# Mutating a nanobody against a DUF3037 protein

The target is a DUF3037 domain-containing protein from Bacteroidota.

Target sequence: MQEKNLYEYAIIRLLPNVEREEFLNVGLILFCKHKKFIKVAFEVDENRLKAFATIDVDFIKRNLLAFQQIANADKDAGLVATFDLPSRFRWLTAMRSSMIQTSRPHPGMCADLEKTFDRIYAQLVSQMEE

Starting nanobody, numbered sequentially: QVQLVESVGGLVQPGDSLRLSCAASGPTFSFVDMAWFRQVPGKEREFVSHIGLLDLTYYADSVEGRFTISRDSAKRTVYLQMNTLAPEDTAAYYCAASSMFGLNNPRAEYYKSWGQGTLVTVSS

The two are predicted to dock like this:
Amino acid sequence: MQEKNLYEYAIIRLLPNVEREEFLNVGLILFCKHKKFIKVAFEVDENRLKAFATIDVDFIKRNLLAFQQIANADKDAGLVATFDLPSRFRWLTAMRSSMIQTSRPHPGMCADLEKTFDRIYAQLVSQMEE
Amino acid sequence: QVQLVESVGGLVQPGDSLRLSCAASGPTFSFVDMAWFRQVPGKEREFVSHIGLLDLTYYADSVEGRFTISRDSAKRTVYLQMNTLAPEDTAAYYCAASSMFGLNNPRAEYYKSWGQGTLVTVSS
């Protein structure tokens, strides 16, 4: 029998002006405690973003990097990056006053975490080519 | 779609250095990860190097310490500096780009755009 893994994912959101509560979906985070798995990837439609708000590309990149570094426990990413993996995931998905936020976490079961990440990313984040 | 054009490779001696460049055209360079892959005939493409968010770099174990990836955003160009070349480095080298960025473990299927490849031969 194929082993199943309990995972949680959340959609990563970019809010250029947090007070307006308007957002674009820009990525995915997926977490599995038992496999010590966390994966983050981003995709930003620059044309939609520019039509949506006046943007500072470097500032957005710094915020996305900070999110990724905390998820991956990068030693240069400050105090939260030193927390254990479940605590980092809970912190990242609970943020509500940052330019980078998430949907609520969504649980699931899977045999292959990488393939599941790719499937969910393709469904919910990927930009369709025109 | 992003178009990628690699520089001309070459034939070199063991221990030599060679620098490849890859010019990108199109509007997508701001939120794009860039990578180099290589392929020996009869084998799958092998990851070589990746440059991502805020120019963070990653290397395959086989090239770490010898190869350096870099990027010049103003020129829309990515570079691969290859030092201390050995016959094992002989391959077709491909530049690749992905709108999916922030990856720690990039795989070839994540890259939507590819150059045509350029041959690097290190004599034995």
């Amino acid at each position: 029998m194929q082993e199943k893994n309990l995972y949680e994912y959340a959609i990563i959101r970019l809010l250029p002006n947090v007070e307006r509560e308007e957002f674009l979906n820009v990525g995915l985070i997926l977490f599995c405690k038992h496999k010590k798995f966390i994966k983050v990837a981003f995709e930003v439609d620059e044309n939609r973003l520019k039509a949506f708000a006046t943007i500072d590309v470097d500032f957005i990149k710094r915020n996305l990097l900070a999110f990724q570094q905390i998820a991956n426990a990068d030693k240069d990413a400050g105090l939260v990056a030193t927390f254990d993996l479940p605590s980092r995931f809970r912190w990242l998905t609970a943020m509500r006053s940052s330019m980078i936020q998430t949907s609520r976490p969504h649980p699931g079961m899977c045999a292959d975490l990488e393939k599941t990440f790719d499937r969910i990313y393709a469904q919910l984040v990927s930009q369709m080519e025109e | 779609q992003v178009q990628l054009v690699e520089s001309v490779g070459g034939l070199v001696q063991p221990g030599d250095s060679l620098r490849l460049s890859c010019a990108a055209s199109g509007p997508t360079f701001s939120f794009v990860d860039m990578a180099w892959f290589r392929q020996v005939p009869g084998k799958e493409r092998e990851f070589v190097s990746h440059i991502g968010l805020l120019d963070l770099t990653y290397y395959a174990d086989s090239v770490e310490g010898r190869f350096t990836i870099s990027r010049d955003s103003a020129k829309r160009t990515v570079y691969l500096q290859m030092n201390t070349l050995a016959p094992e480095d002989t391959a077709a080298y491909y530049c690749a780009a992905s709108s999916m960025f922030g990856l720690n473990n990039p795989r070839a299927e994540y890259y939507k755009s590819w150059g045509q490849g350029t041959l690097v031969t290190v004599s034995s």

Every structure and binding effect here is a computed prediction, with nothing measured at the bench.

## Mutant 1

What would you expect from changing the binder's Thr28 to Asn and Leu103 to Tyr?

Result: Expect much weaker binding, so the starting design remains the incumbent, the best so far. Thr28 in CDR1 has no steady partner, while Leu103 in CDR3 grazes the target's Lys39, Ala41 and Gln68. The mutant cannot be placed confidently on the target. Tyrosine may be too bulky here, though neither mutation is tested alone.

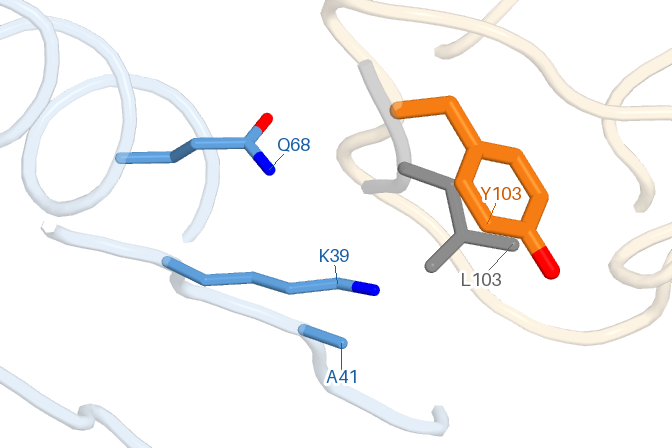
Leu103 to Tyr, with the old side chain gray, the new one orange, and target Lys39, Ala41 and Gln68 blue. These views use one predicted model apiece and draw its polar contacts as dashes; the text goes by what most predictions agree on, which may be fewer bonds.

## Mutant 2

How do Leu56 to Phe and Phe101 to Ile affect binding strength?

Result: Predicted strength increases, and both mutations are kept. In CDR3, Phe101 lies against the target's Phe42, Glu43, Val44 and Leu64. Isoleucine retains only the Phe42 contact, including the hydrogen bond between backbones. Its branched shape favors an extended backbone, which may suit pairing with this target strand.

In CDR2, position 56 shifts its light touch from target Leu65 to Gln69. Binder Leu53 gains contact with target Phe42, while binder Arg107 loses its salt bridge to Glu114. Either mutation could account for the gain.

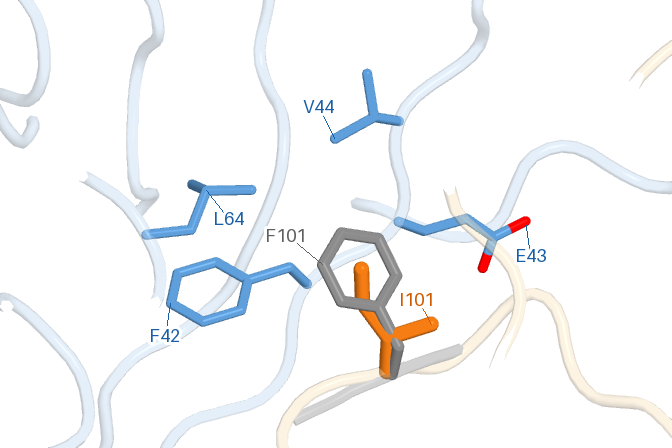
Phe101 to Ile beside target Phe42, Glu43, Val44 and Leu64.

## Mutant 3

Imagine a binder differing from the incumbent only by Phe56 to Trp. How would its affinity compare?

Result: Modelled affinity is comparable, and Phe56 stays. Phenylalanine only brushes the target's Gln69, and tryptophan finds no lasting contact, so the larger ring seems to add nothing.

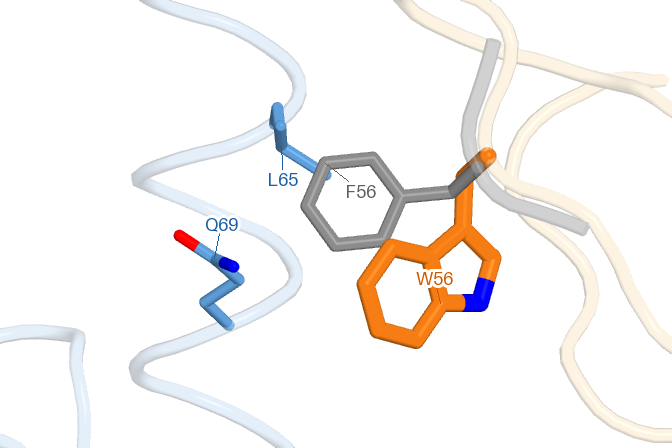
Phe56 to Trp with target Leu65 and Gln69.

## Mutant 4

What would you expect from Phe31 to Tyr with Leu54 to Phe?

Result: Expect far weaker binding, and the incumbent stands. Phe31 in CDR1 nestles among the target's Val44, Glu46, Leu49, Val57, Ile60, Lys61 and Leu64, while Leu54 in CDR2 rests on Lys61, Arg62 and Leu65 of a target helix. No reliable complex emerges for the mutant. Burying a hydroxyl in that largely nonpolar pocket could be costly, as could crowding the helix with a ring.

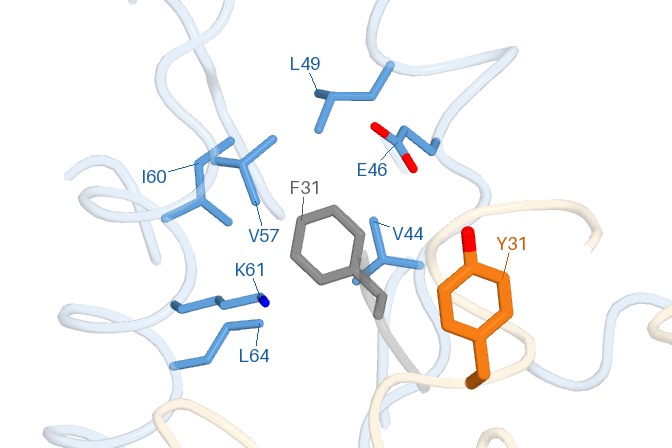
Phe31 to Tyr, overlaid on the incumbent's pose, among target residues including Val44, Leu49, Val57 and Ile60.

## Mutant 5

What is the impact of Phe29 to Tyr and Leu53 to Lys?

Result: Computed binding strength falls sharply, and neither is kept. Phe29 in CDR1 hardly reaches the target's Glu46, but Leu53 in CDR2 sits against its Phe42, Lys61, Leu64 and Leu65. The mutant's placement is uncertain. Lysine is the likelier cause, since it would bring positive charge onto a greasy surface beside target Lys61.

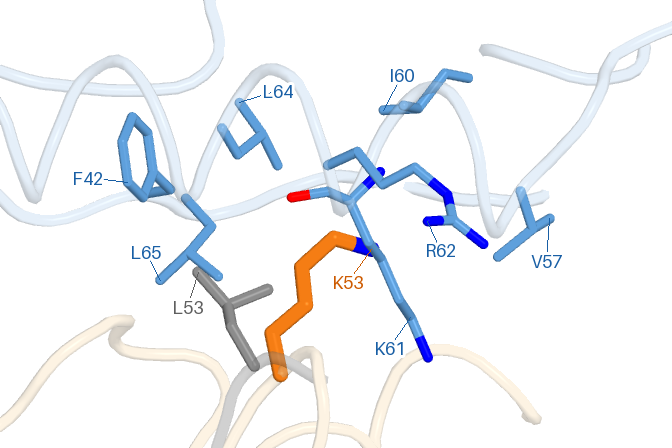
Leu53 to Lys, overlaid on the incumbent's pose, near target Phe42, Lys61, Leu64 and Leu65.

## Mutant 6

Suppose the incumbent takes Phe31 to Tyr and Ile101 to Asn. How would its affinity compare?

Result: Predicted affinity is far lower, so both are dropped. Phe31 fills the target's nonpolar pocket and Ile101 lies on its Phe42, whereas the mutant has no convincing bound arrangement. Both mutations add polarity at hydrophobic contacts. Tyr31 recurs from mutant 4, which raises suspicion without isolating it.

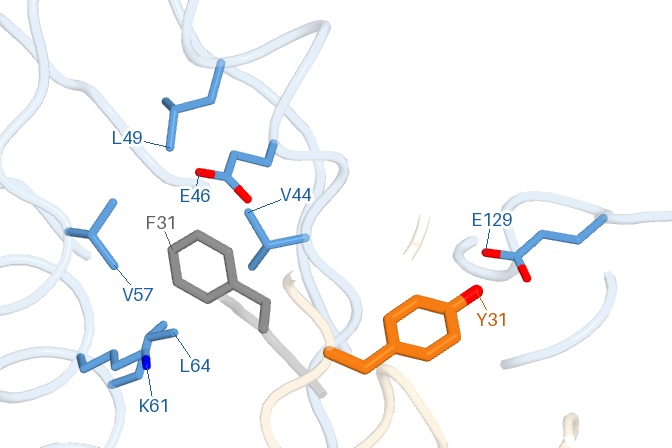
Phe31 to Tyr, overlaid on the incumbent's pose, near target Val44, Leu49, Val57 and Leu64.

## Mutant 7

What should follow from Thr28 to His and Ile101 to Leu?

Result: Expect much weaker binding, leaving the incumbent in place. There, Thr28 leans on the target's Glu46 and Ile101 pairs with its Phe42. The mutant finds no dependable fit. Histidine may sit poorly, or leucine may have an unsuitable shape, but position 101 accepts both phenylalanine and isoleucine, and the contacts do not explain so large a loss.

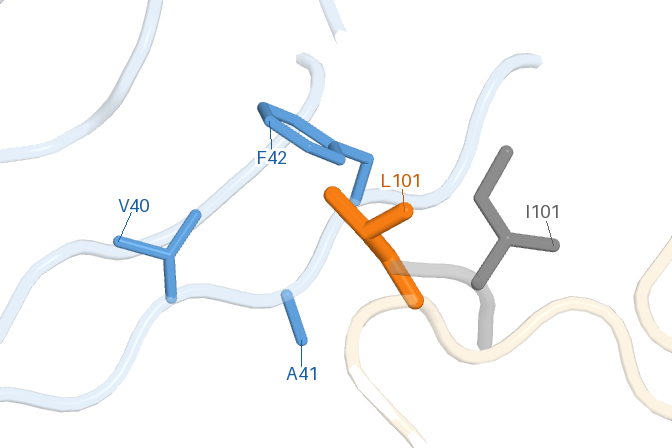
Ile101 to Leu, overlaid on the incumbent's pose, beside target Val40, Ala41 and Phe42.

## Mutant 8

How do Phe31 to Trp and Tyr110 to Phe affect binding strength?

Result: Modelled strength decreases greatly, and both are discarded. Tyr110 in CDR3 hydrogen bonds to the target's Lys39 and Asp118, and phenylalanine lacks the hydroxyl for such bonds. Tryptophan meanwhile asks the pocket around binder Phe31 to hold a larger ring. With no trustworthy structure for the mutant, either could be responsible.

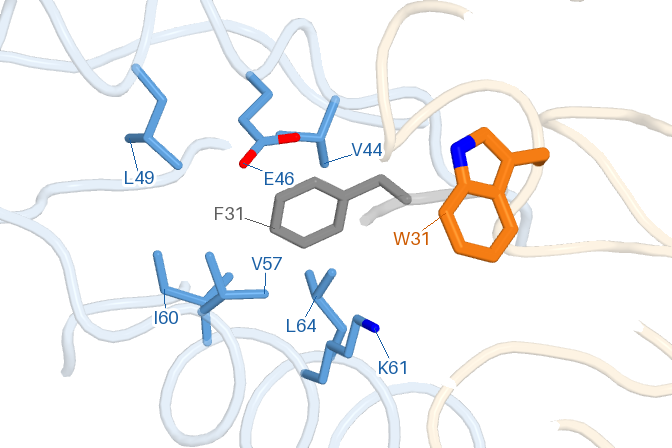
Phe31 to Trp, overlaid on the incumbent's pose, near target Val44, Leu49, Ile60 and Leu64.

## Mutant 9

Picture the incumbent with Thr28 to Asn and Pro106 to Asp. How would its affinity compare?

Result: Predicted affinity is higher, making this the new incumbent. Where Thr28 rests against the target's Glu46, the Asn28 amide hydrogen bonds to that residue's backbone. Position 106 in CDR3 has no steady contact before or after, but neighboring Arg107 regains its salt bridge to target Glu114, perhaps because losing proline frees the loop.

The credit cannot be divided. Still, acceptance of Asn28 here points toward Tyr103 as the trouble in mutant 1.

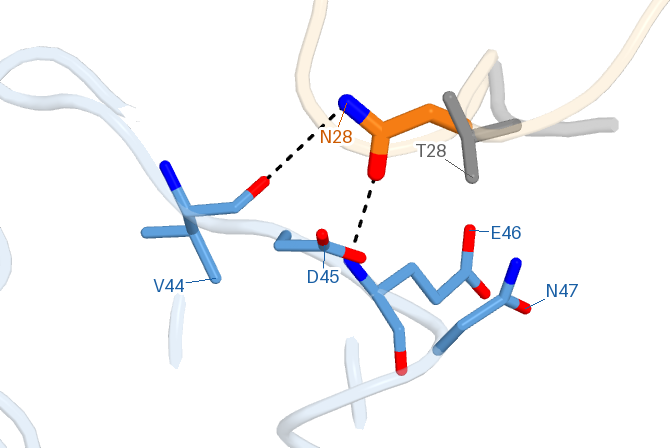
Thr28 to Asn beside target Val44, Asp45, Glu46 and Asn47.

## Mutant 10

What would you expect from Ser30 to Arg and Leu54 to His?

Result: Expect far weaker binding, so neither is adopted. Ser30 in CDR1 hydrogen bonds to the target's Glu46 and, through its backbone, to Lys61, while Leu54 covers target Lys61, Arg62 and Leu65. The mutant has no clear binding position. Arginine may be too long for serine's place and repelled by target Lys61, and histidine may fit the helix poorly.

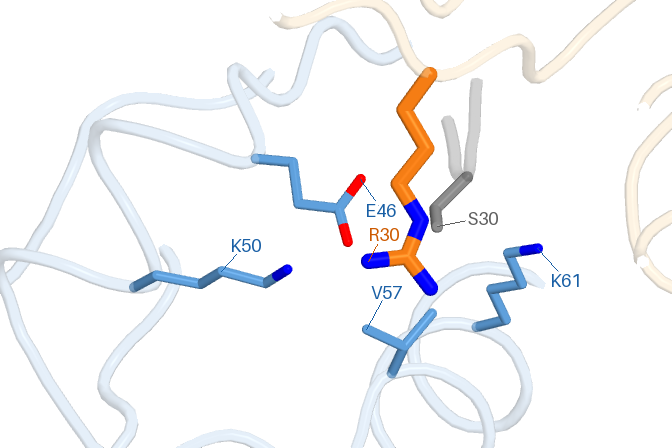
Ser30 to Arg, overlaid on the incumbent's pose, with target Glu46, Lys50, Val57 and Lys61.

## Mutant 11

What is the impact of Gly102 to Leu?

Result: Computed binding strength increases, and Leu102 joins the incumbent. Glycine at this CDR3 position offers a backbone hydrogen bond to the target's Gln68. Leucine instead lies across Lys39 and Ala41 of the target strand, and binder Phe31 picks up contact with target Leu64. This mutation earns the credit alone, probably by covering the alanine methyl group and the lysine's hydrocarbon stem.

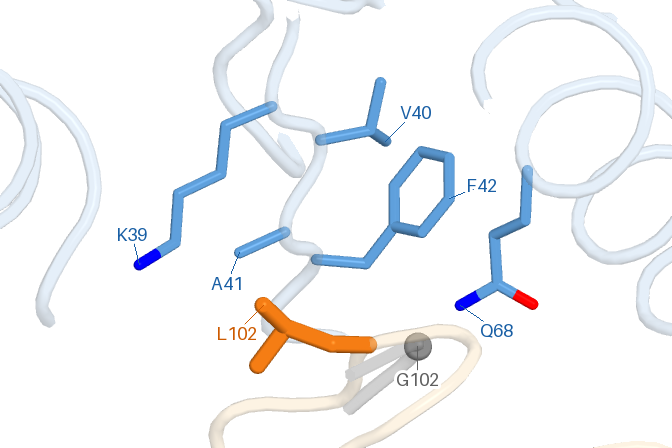
Gly102 to Leu with target Lys39, Val40, Ala41, Phe42 and Gln68.

## Mutant 12

Imagine adding only Asn28 to Tyr and Asn104 to Asp. How would affinity compare?

Result: Modelled affinity is much lower, and the incumbent holds. Asn28 now only skims the target's Val44, Asp45 and Glu46, and Asn104 in CDR3 has no stable partner, yet the mutant cannot be positioned reliably. Such sparse contacts leave the loss unexplained, although histidine, another ring at position 28, also accompanies a large drop.

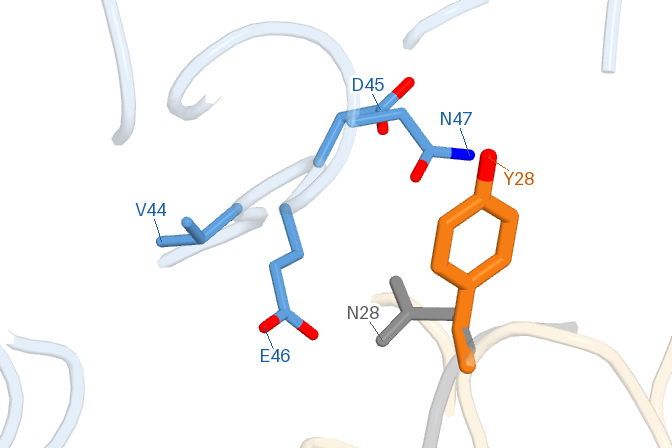
Asn28 to Tyr, overlaid on the incumbent's pose, beside target Val44, Asp45, Glu46 and Asn47.

## Mutant 13

What should follow from Ser30 to Thr and Phe56 to His?

Result: Expect roughly unchanged binding, with neither carried forward. Threonine preserves serine's hydrogen bonds to the target's Glu46 and Lys61 and adds packing against Glu46. Phe56 by now rests on target Leu65, and histidine does likewise. Binder Phe31 loses contact with target Val57, and binder Met100 with target Phe117, so small gains and losses may cancel.

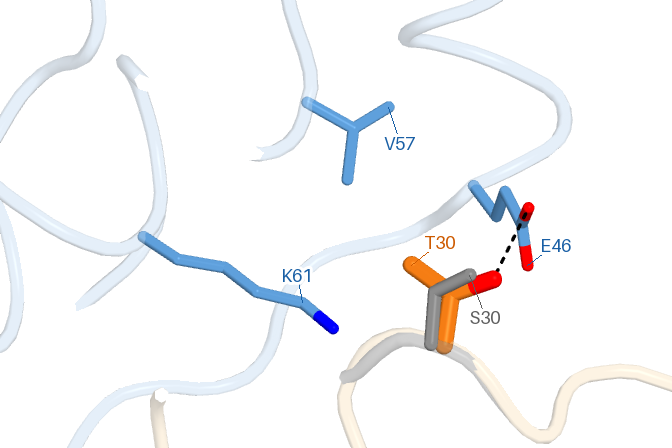
Ser30 to Thr with target Glu46, Val57 and Lys61.

## Mutant 14

How do Phe31 to Trp and Leu54 to Gln affect binding strength?

Result: Predicted strength is about the same, so the incumbent stays. Tryptophan keeps the pocket contacts except the target's Ile60. Glutamine preserves leucine's packing along target Lys61, Arg62 and Leu65 and adds a hydrogen bond to Asp58.

The pocket can apparently hold tryptophan, which casts suspicion on Tyr110 to Phe in mutant 8. However, the background differs, and Gln54 could be offsetting a cost.

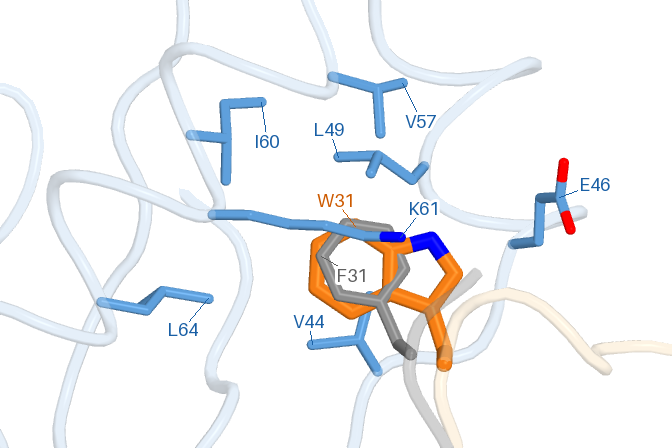
Phe31 to Trp among target Val44, Glu46, Leu49, Val57, Ile60, Lys61 and Leu64.

## Mutant 15

Suppose the incumbent takes Leu53 to Trp and Met100 to Glu. How would its affinity compare?

Result: Computed affinity is far lower, and both are set aside. Leu53 fits against the target's Lys61, Leu64 and Leu65, and Met100 in CDR3 against its Ala41, Phe117 and Tyr121. The mutant yields no credible complex. Tryptophan may overcrowd the helix face, and glutamate would put a charge into a hydrophobic patch.

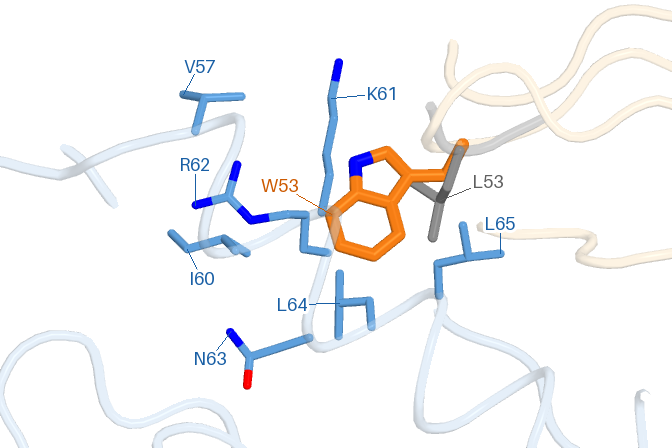
Leu53 to Trp, overlaid on the incumbent's pose, near target Ile60, Lys61, Leu64 and Leu65.

## Mutant 16

What would you expect from Leu102 to Asp and Tyr110 to Val?

Result: Expect weaker binding, so the incumbent remains. Aspartate gives up leucine's packing on the target's Lys39 and Ala41 and merely grazes Lys39, Val40 and Gln68, forming no salt bridge. Valine loses tyrosine's hydrogen bonds and packing with target Lys39 and Asp118. Both losses plausibly contribute.

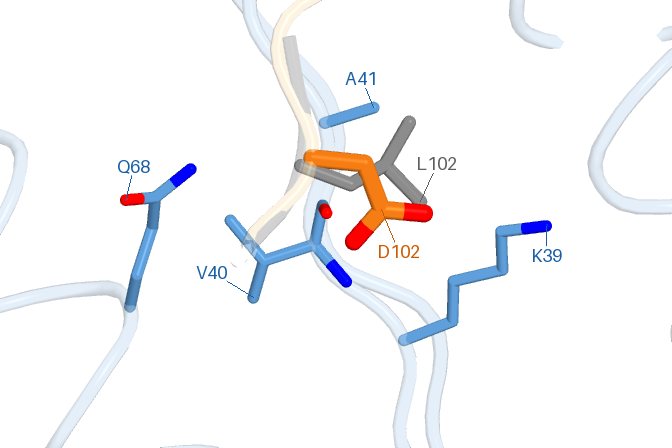
Leu102 to Asp with target Lys39, Val40, Ala41 and Gln68.

## What does this target want from a binder?

The best design carries Thr28 to Asn, Leu56 to Phe, Phe101 to Ile, Gly102 to Leu and Pro106 to Asp. It is predicted to bind far better than the start, with a confidently modelled interface.

Final sequence: QVQLVESVGGLVQPGDSLRLSCAASGPNFSFVDMAWFRQVPGKEREFVSHIGLLDFTYYADSVEGRFTISRDSAKRTVYLQMNTLAPEDTAAYYCAASSMILLNNDRAEYYKSWGQGTLVTVSS

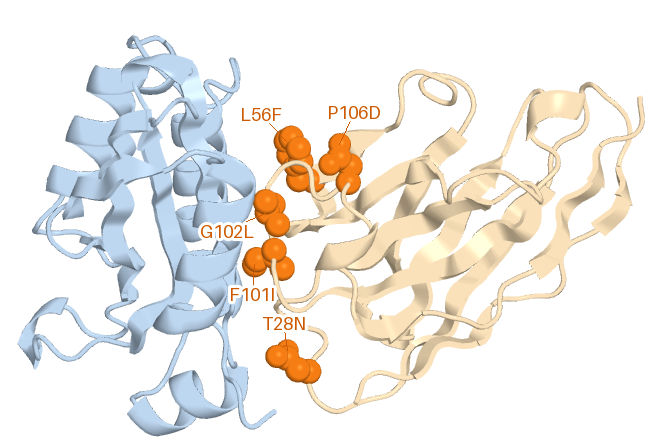
The final complex, with the target pale blue, the binder pale orange and the side chains that differ from the start as orange spheres.

Against the target's helices, the predictions favor a hydrophobic ring at binder position 31, leucine at 53, and leucine or possibly glutamine at 54. A small hydroxyl side chain at 30 supplies the hydrogen bond to target Glu46. Position 56 is permissive, while Leu103 rests on target Gln68, Gln69 and Asn72.

Along the target strand, they favor nonpolar Met100, Ile101 and Leu102 in the binder, with the backbone of 101 bonded to target Phe42. Leu102 is the only gain traced to a single mutation. Nearby, binder Tyr110 hydrogen bonds to target Lys39 and Asp118, and binder Arg107 forms salt bridges with target Glu114 and Asp118.

The warnings are less certain, since all come from paired mutations. In the binder, the predictions favor avoiding charge at 53, 100 and 102, tyrosine at 31 and 103, arginine at 30, rings at 28, 53 and 54, asparagine or leucine at 101, and loss of the Tyr110 hydroxyl.